# Fitting an antibody to a Microviridae nonstructural protein

An arginine on a target helix is the landmark of this site, with a small glycine and alanine about one turn before it. The target is a nonstructural protein from unclassified Microviridae, and the binder is an antibody Fv, numbered sequentially along each chain. All structures here are predictions, and every outcome is computed from them rather than measured.

Target sequence: MTQRAVLAVFDSAVQAYGQPIFVAHVGAGVRSFQDEVQRPAQDNSLHMHSEDYHLSHIADYDEETGAFTVPREGVRVLIRGKDVPKKEHQA

Starting design: VH: EVQLVESGGSVVQPGRALRLSCAASGITFSDYFMYWVRQAPGKGLEWLGYIFNSGGEAYYADSVKGRFTISRDNSKNTLYLQMNSLRIEDTAVYYCAKEGGTPRRFEWYMSVWGQGTTVTVSS VL: QSVLTQPRSVSGSPGQSVTISCTGTSSDSVNMDEISWYQQHPGKAPKFMIYDVSKRASGVPDRFSGSKSGNTASLIISGLQAEDEADYYCSSYTDTYETVFGGGTQLTVL

Structure prediction before any mutation:
Amino acid sequence: MTQRAVLAVFDSAVQAYGQPIFVAHVGAGVRSFQDEVQRPAQDNSLHMHSEDYHLSHIADYDEETGAFTVPREGVRVLIRGKDVPKKEHQA
Amino acid sequence: EVQLVESGGSVVQPGRALRLSCAASGITFSDYFMYWVRQAPGKGLEWLGYIFNSGGEAYYADSVKGRFTISRDNSKNTLYLQMNSLRIEDTAVYYCAKEGGTPRRFEWYMSVWGQGTTVTVSS
Amino acid sequence: QSVLTQPRSVSGSPGQSVTISCTGTSSDSVNMDEISWYQQHPGKAPKFMIYDVSKRASGVPDRFSGSKSGNTASLIISGLQAEDEADYYCSSYTDTYETVFGGGTQLTVL
């Protein structure tokens, strides 16, 4: 299997997807999204406005042919920014 | 040491509902995706689905989609399997399992398993 | 009706080697480069043994090894011991990111 999942963050304030990422398994992308939502920085809008964002599985990509296809179950939300728990640095 | 302990298995009639629990200890539970796997008597392992570490979306095998719901309560370190409209073929030992990854890196395989809880569906 | 096919049973004598195969029924539908293996003794939970085809889980003896050739993964057990008598399952994920198991192989040590 030479397939990659193509994921993108949807910004509901502007009603658009950001630049896509490619991962071997959707779970890796979910983990990366959670880490970015939890990274405290004032210039990080996923952290500052997490309720406006969600991560979607938007396509599959075949590394052998270069073809993009719609995921078998269609474009779907994997995780919403509002559902990512906030973490504090521990003392 | 990481421990997973399932509970809630019982004997029930077809068409009934049952909720299984999986209590986790020895880890930061909210860091890990969790799985349910079952094994019918004398049969192989059947993956039922998984749930993200945040408790948002869950994914299901076709055999249980629409009847089973996976959820978690990270404040209680507990994973749940809600089983509705139970059928005789749902008779099995039910295991929970932890993803193999680290807190920062997802891995799909199942590094730690519970001991299982037995569900028997019979008239 | 698994997408991963294993022999129903294999056997060997103490001190010998055995190979348990795991073949993808379609190379495009399952990731054969990320095969994992699990050991299950009767009445016990599965135990995680191998990941990424050939990497041993912590605490697994080096007489357990994994390899892959084409669309077939193999679990190789050398220096067989009586305690190796168990069921063995291969596993990976599909093109829809669902986990699948092979049908299992019963190893008998004669």

The arginine is target R31. At the start it forms a salt bridge with heavy-chain E99, while heavy-chain F33 and F106 cover the neighbouring helix surface and the light chain meets the target's N-terminal region. Each variant is built on, and compared with, the working design, meaning the best one so far.

## The light-chain loops and the start of the helix

What happens with light-chain S29P in CDR-L1 and T94W in CDR-L3?

Result: The modelled interaction gets stronger, and both changes enter the working design. The old residues only graze target M1, whereas P29 rests against target Q3 and W94 brushes target R72. CDR-L3 also resettles, placing T96 beside target Q3 to A5 and Y97 beside target R72 and E73, while heavy-chain E57 gains a salt bridge to target R76. The benefit may come from this wider adjustment, and neither change can be credited alone.

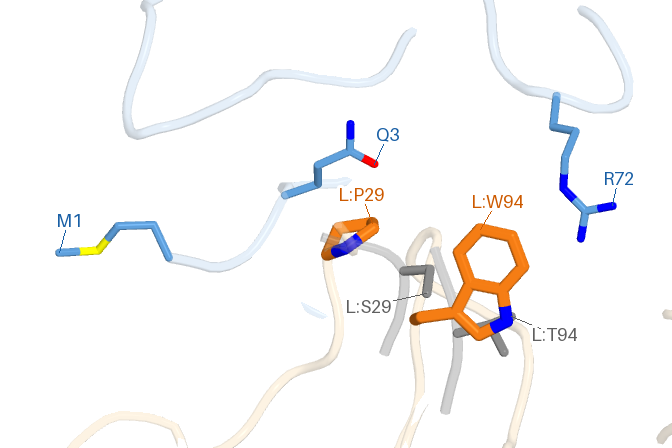
Light-chain S29P and T94W near target M1, Q3 and R72, with old side chains gray, new ones orange and target residues blue. In every panel, a dashed line is a polar contact in that particular model; the text follows the consensus of the predictions, so the two can differ.

How does light-chain Y93R, in CDR-L3, fare?

Result: It scores far below the working design. Y93 lies against target A24 and H25, and with arginine there the complex cannot be placed reliably. A flat ring probably suits this patch better than a flexible, charged side chain.

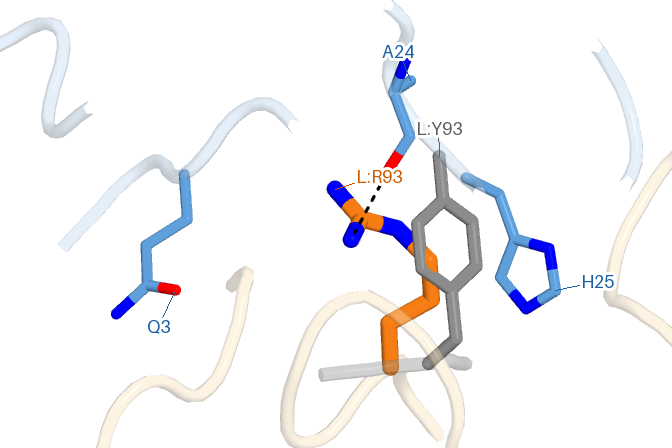
Light-chain Y93R beside target Q3, A24 and H25.

What follows from pairing heavy-chain F33N, in CDR-H1, with light-chain W94E?

Result: The modelled interaction gets much weaker. F33 covers target G27 and V30, while W94 only skims target R72. The variant has no dependable predicted arrangement. Losing a hydrophobic cover for the helix is a plausible cause, although the two changes are not separated.

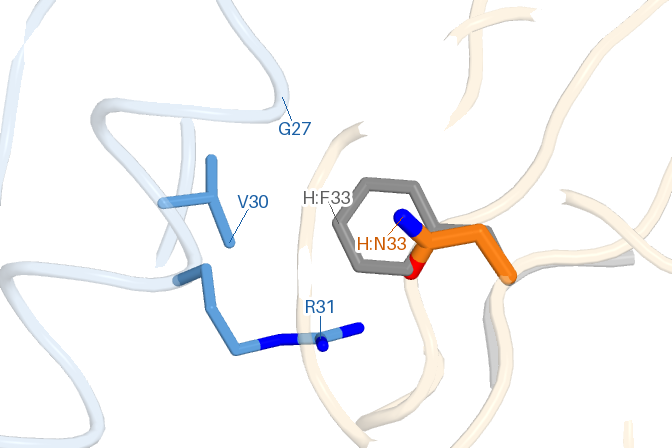
Heavy-chain F33N, laid onto the earlier design's pose, with target G27, V30 and R31.

What does light-chain T96N do in CDR-L3?

Result: This variant scores below the working design. T96 fits against target Q3, R4 and A5, and its backbone bonds to that of target V26. Asparagine keeps that bond and the A5 contact, but trades the other packing for hydrogen bonds to the backbone of target Q3 and A24. Heavy-chain D31 also loses its salt bridge to target K87. The new bonds may not repay the cost of taking an amide out of water.

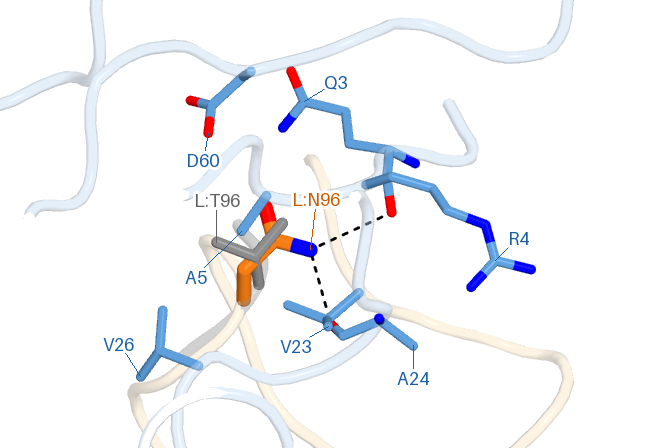
Light-chain T96N among target Q3, R4, A5, A24 and V26.

How do heavy-chain F106G, in CDR-H3, and light-chain V30F, in CDR-L1, perform together?

Result: The modelled interaction becomes far weaker. F106 spans target H25, G27 and A28, whereas glycine scarcely reaches target R31. Light-chain F30 adds only a glancing contact with target M1, where valine has no lasting one. Heavy-chain W108 picks up target H25 and F33 picks up target R31, apparently too little compensation. Glycine may also loosen the loop.

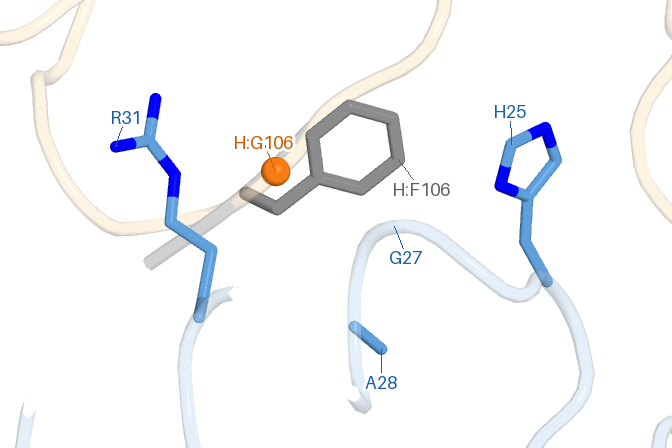
Heavy-chain F106G opposite target H25, G27, A28 and R31.

What is the effect of light-chain T96H?

Result: The modelled interaction is about unchanged, and threonine stays. Histidine preserves threonine's contacts, reaches target M1, and hydrogen-bonds to target D60 and the A24 backbone. Meanwhile heavy-chain F52 and E57 lose target L78, and E57 loses its salt bridge to target R76. Local gains seem to be offset across the interface.

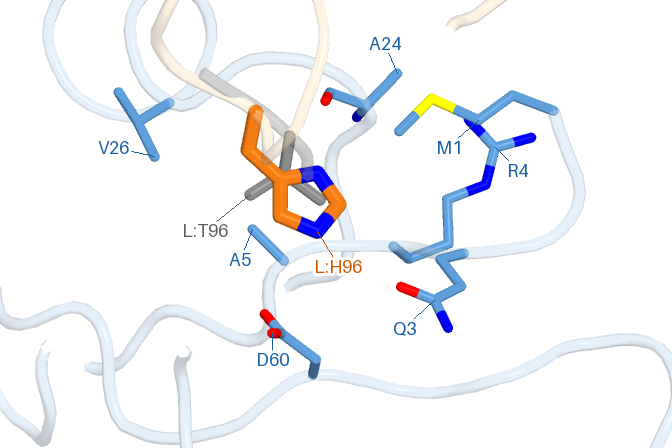
Light-chain T96H among target M1, Q3, A24, V26 and D60.

## CDR-H2 and CDR-H3 along the strand and helix

Where does heavy-chain E57L, in CDR-H2, combined with light-chain Y97G land?

Result: It scores far below the working design. Leucine keeps E57's contact with target L78 but cannot form its salt bridge to target R76. Glycine gives up Y97's hydrogen bond to target R72 and its packing against target E73, leaving a faint touch on target H25. Either loss could matter.

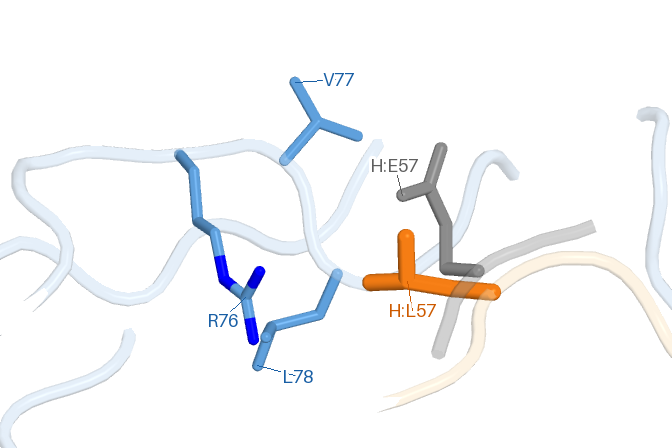
Heavy-chain E57L beside target R76, V77 and L78.

What about heavy-chain F106L with light-chain D95S, in CDR-L3?

Result: The modelled interaction weakens sharply. Leucine replaces the ring over target H25, G27 and A28. Serine removes a charge that pairs with target R72, although it also sits near the acidic target D60. The prediction gives no trustworthy placement, so the new contacts are unknown and the blame cannot be divided.

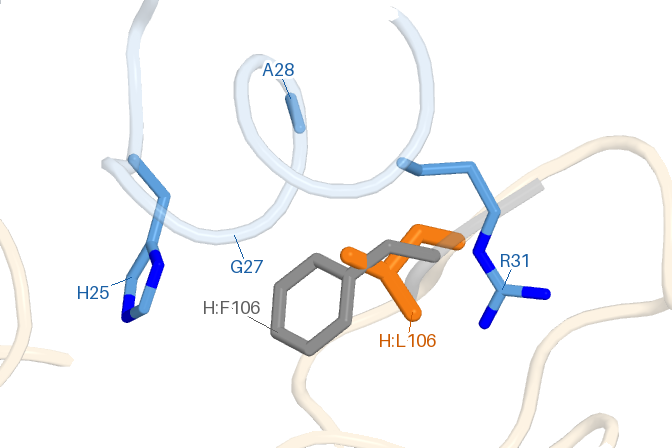
Heavy-chain F106L with target H25, G27, A28 and R31.

How does heavy-chain F106Y compare?

Result: It scores below the working design. Tyrosine covers target H25, G27 and A28 just as phenylalanine does, and elsewhere heavy-chain Y59 loses contact with target E73. These contacts do not clearly explain the drop, though the added hydroxyl may be awkward to accommodate.

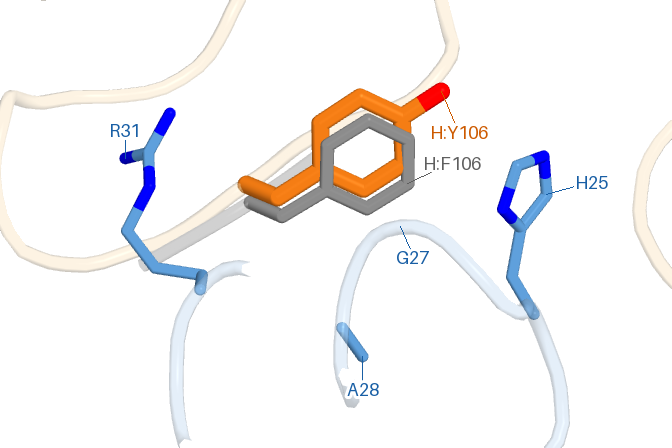
Heavy-chain F106Y with target H25, G27, A28 and R31.

What does heavy-chain S54Y do in CDR-H2?

Result: The modelled interaction gets stronger, and the change is carried forward. Serine only just reaches target Q34, I79, D83 and P85. Tyrosine settles against target Q34, V84 and P85 and hydrogen-bonds to target Q38. Filling this space with a polar-tipped ring appears to outweigh the losses, which include the backbone bonds from heavy-chain T102 and P103 to target R31.

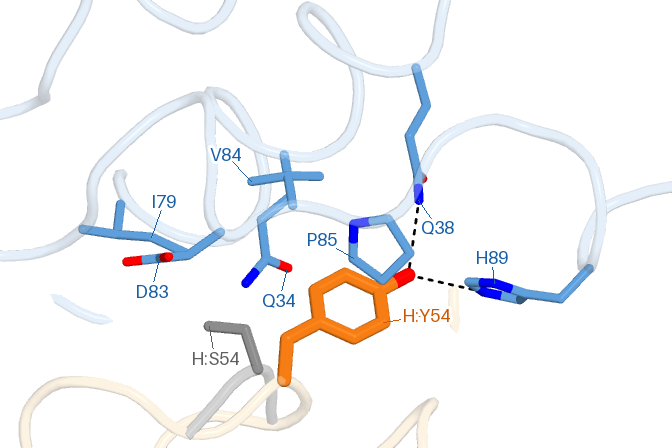
Heavy-chain S54Y near target Q34, Q38, V84 and P85.

What happens with heavy-chain N53R in CDR-H2 and E99L in CDR-H3?

Result: The pair scores far below the working design. N53 hydrogen-bonds to target Q34, and E99 balances the charge of target R31. The variant cannot be positioned with confidence. Removing an acid while adding a positive charge near a target arginine is probably unfavorable, but neither change is tested alone.

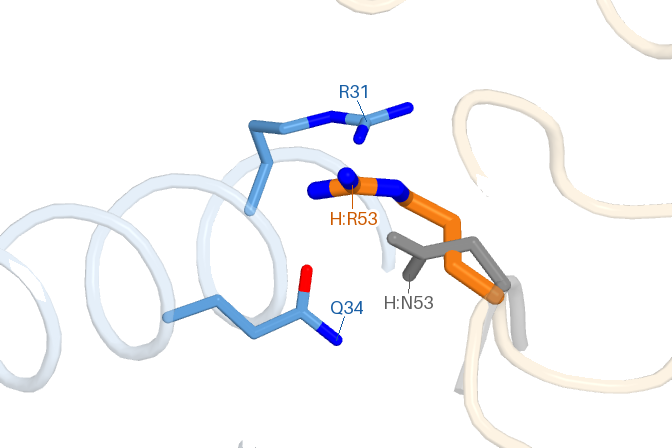
Heavy-chain N53R, laid onto the earlier design's pose, with target R31 and Q34.

## Around the target's R31 and R72

How do heavy-chain F106P and light-chain Y97W fare together?

Result: They score above the working design, and both are kept. P106 leaves target H25, G27 and A28 to lie against target R31, and heavy-chain W108 now covers the vacated patch. W97 exchanges tyrosine's hydrogen bonds to target R72 and E73 for packing across target V26, R72 and E73. The patch thus keeps an aromatic cover, perhaps helped by proline stiffening the loop, though each change's share is unknown.

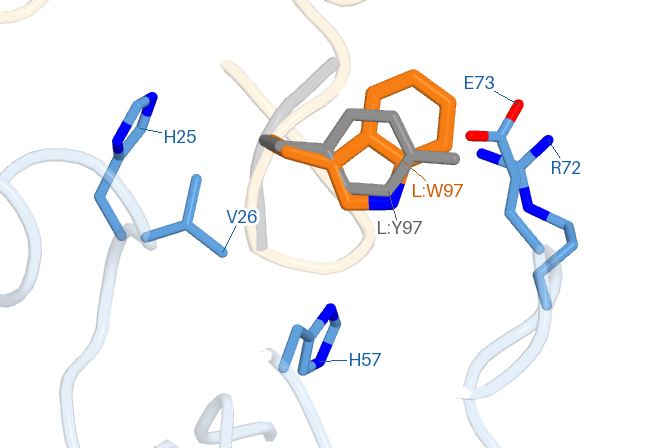
Light-chain Y97W near target V26, R72 and E73.

What comes of heavy-chain F33V with light-chain D95E?

Result: The modelled interaction gets much weaker. F33 touches target G27, V30 and R31, while valine makes no lasting contact. Glutamate retains D95's salt bridge to target R72 but loses its hydrogen bond to target Q3, and heavy-chain Y54 loses its bond to target Q38. The missing ring is the likelier cause, since valine is hydrophobic but has little reach.

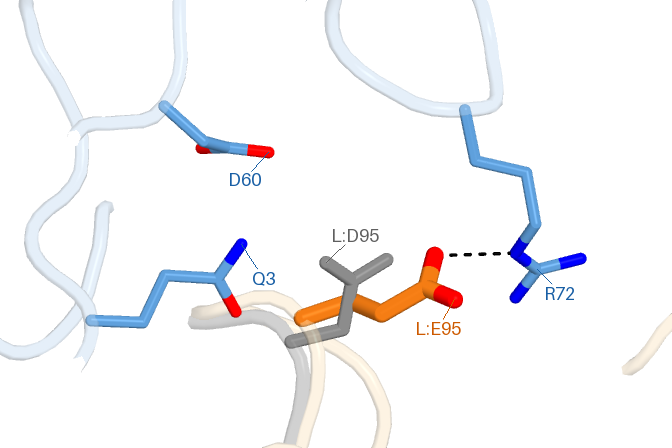
Light-chain D95E with target Q3, D60 and R72.

And heavy-chain D31E, in CDR-H1, with light-chain D95Y?

Result: This variant scores below the working design. E31 keeps the backbone hydrogen bond to target R31. Y95 leans on target R72 but forms neither the salt bridge nor the bond to target Q3. This suggests that an acid is useful here despite the nearby target D60.

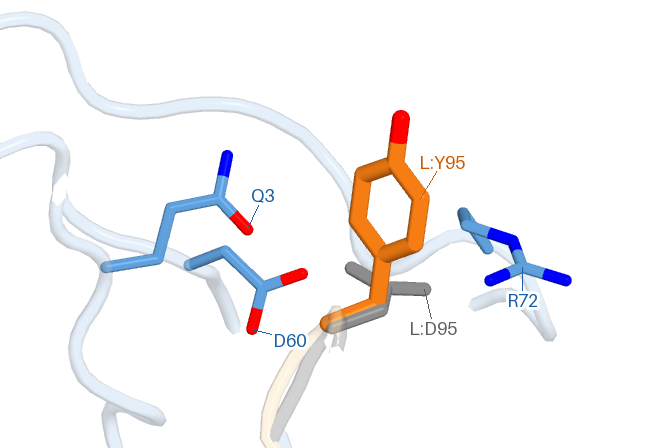
Light-chain D95Y with target Q3, D60 and R72.

## The CDR-H2 edge and the target's H25 patch

What do heavy-chain E57V and A58F, neighbours in CDR-H2, do?

Result: The modelled interaction gets weaker. In the working design, E57 lies along the target strand, making backbone hydrogen bonds with target R76 and L78 and resting against L78. Valine has no persistent contact, and F58 merely keeps alanine's backbone bond to target R76. The changes may disturb how the loop lines up with the strand.

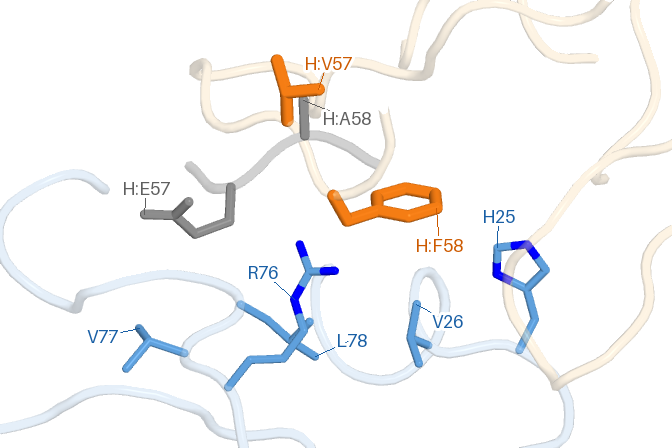
Heavy-chain E57V and A58F near target R76, V77 and L78.

How does the combination of heavy-chain Y54W and W108Q perform?

Result: It scores below the working design. W54 packs against target Q34, Q38, V84 and P85 but lacks tyrosine's hydrogen bond to Q38. In CDR-H3, Q108 touches and hydrogen-bonds to target H25, as heavy-chain Y50 now does, but it gives up W108's cover of target G27 and A28. The added polar contacts apparently fail to replace what is lost.

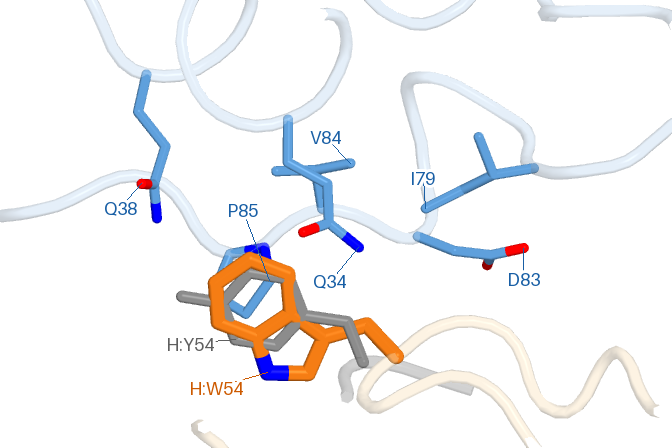
Heavy-chain Y54W near target Q34, Q38, V84 and P85.

What is the effect of light-chain N31S, in CDR-L1, with light-chain Y93G?

Result: The modelled interaction becomes far weaker. N31 touches target M1 and Y93 touches target A24 and H25, but neither replacement holds a contact. Heavy-chain W108 also slips off target G27 and A28, which suggests that Y93 helps organize packing across the two chains.

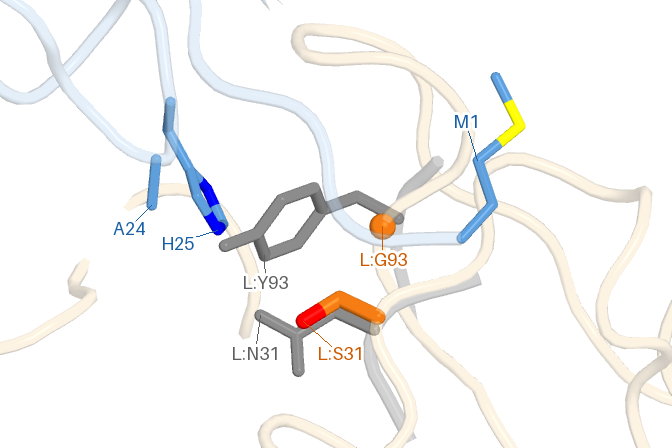
Light-chain Y93G and N31S with target M1, A24 and H25.

## What this target wants

The best design overall carries light-chain S29P, T94W and Y97W with heavy-chain S54Y and F106P. It scores far above the starting design, and its interface is predicted with confidence.

Final design: VH: EVQLVESGGSVVQPGRALRLSCAASGITFSDYFMYWVRQAPGKGLEWLGYIFNYGGEAYYADSVKGRFTISRDNSKNTLYLQMNSLRIEDTAVYYCAKEGGTPRRPEWYMSVWGQGTTVTVSS VL: QSVLTQPRSVSGSPGQSVTISCTGTSSDPVNMDEISWYQQHPGKAPKFMIYDVSKRASGVPDRFSGSKSGNTASLIISGLQAEDEADYYCSSYWDTWETVFGGGTQLTVL

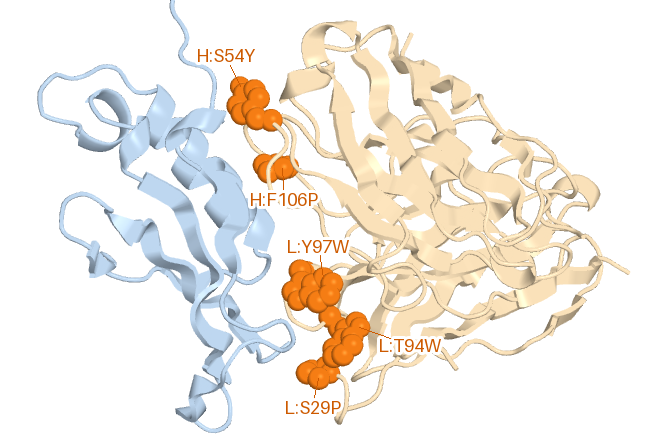
The whole final complex, with the target pale blue, the binder pale orange and side chains that differ from the start as orange spheres.

The predictions favor aromatic cover from target A24 to R31, supplied by light-chain Y93 and heavy-chain F33 and W108. The favored design also meets both site arginines with acids: heavy-chain E99 for target R31, and light-chain D95 and E98 for target R72. Proline at heavy-chain 106 is supported together with tryptophan at light-chain 97, and light-chain P29 and W94 likewise as a pair.

In CDR-H2, the clearest single preference is tyrosine at heavy-chain 54, which combines packing with a hydrogen bond to target Q38. Nearby, the models favor keeping heavy-chain N53 by target Q34, and heavy-chain E57 and A58 along the target strand. Light-chain 96 accepts threonine or histidine more readily than asparagine.

The predictions disfavor arginine at light-chain 93, as well as variants that strip away a contacting ring with little to replace it or remove an acid facing a target arginine. Much of this evidence comes from paired changes, so individual roles remain inferences. Extra hydrogen bonds alone do not ensure a stronger modelled interaction, especially when packing is lost in exchange.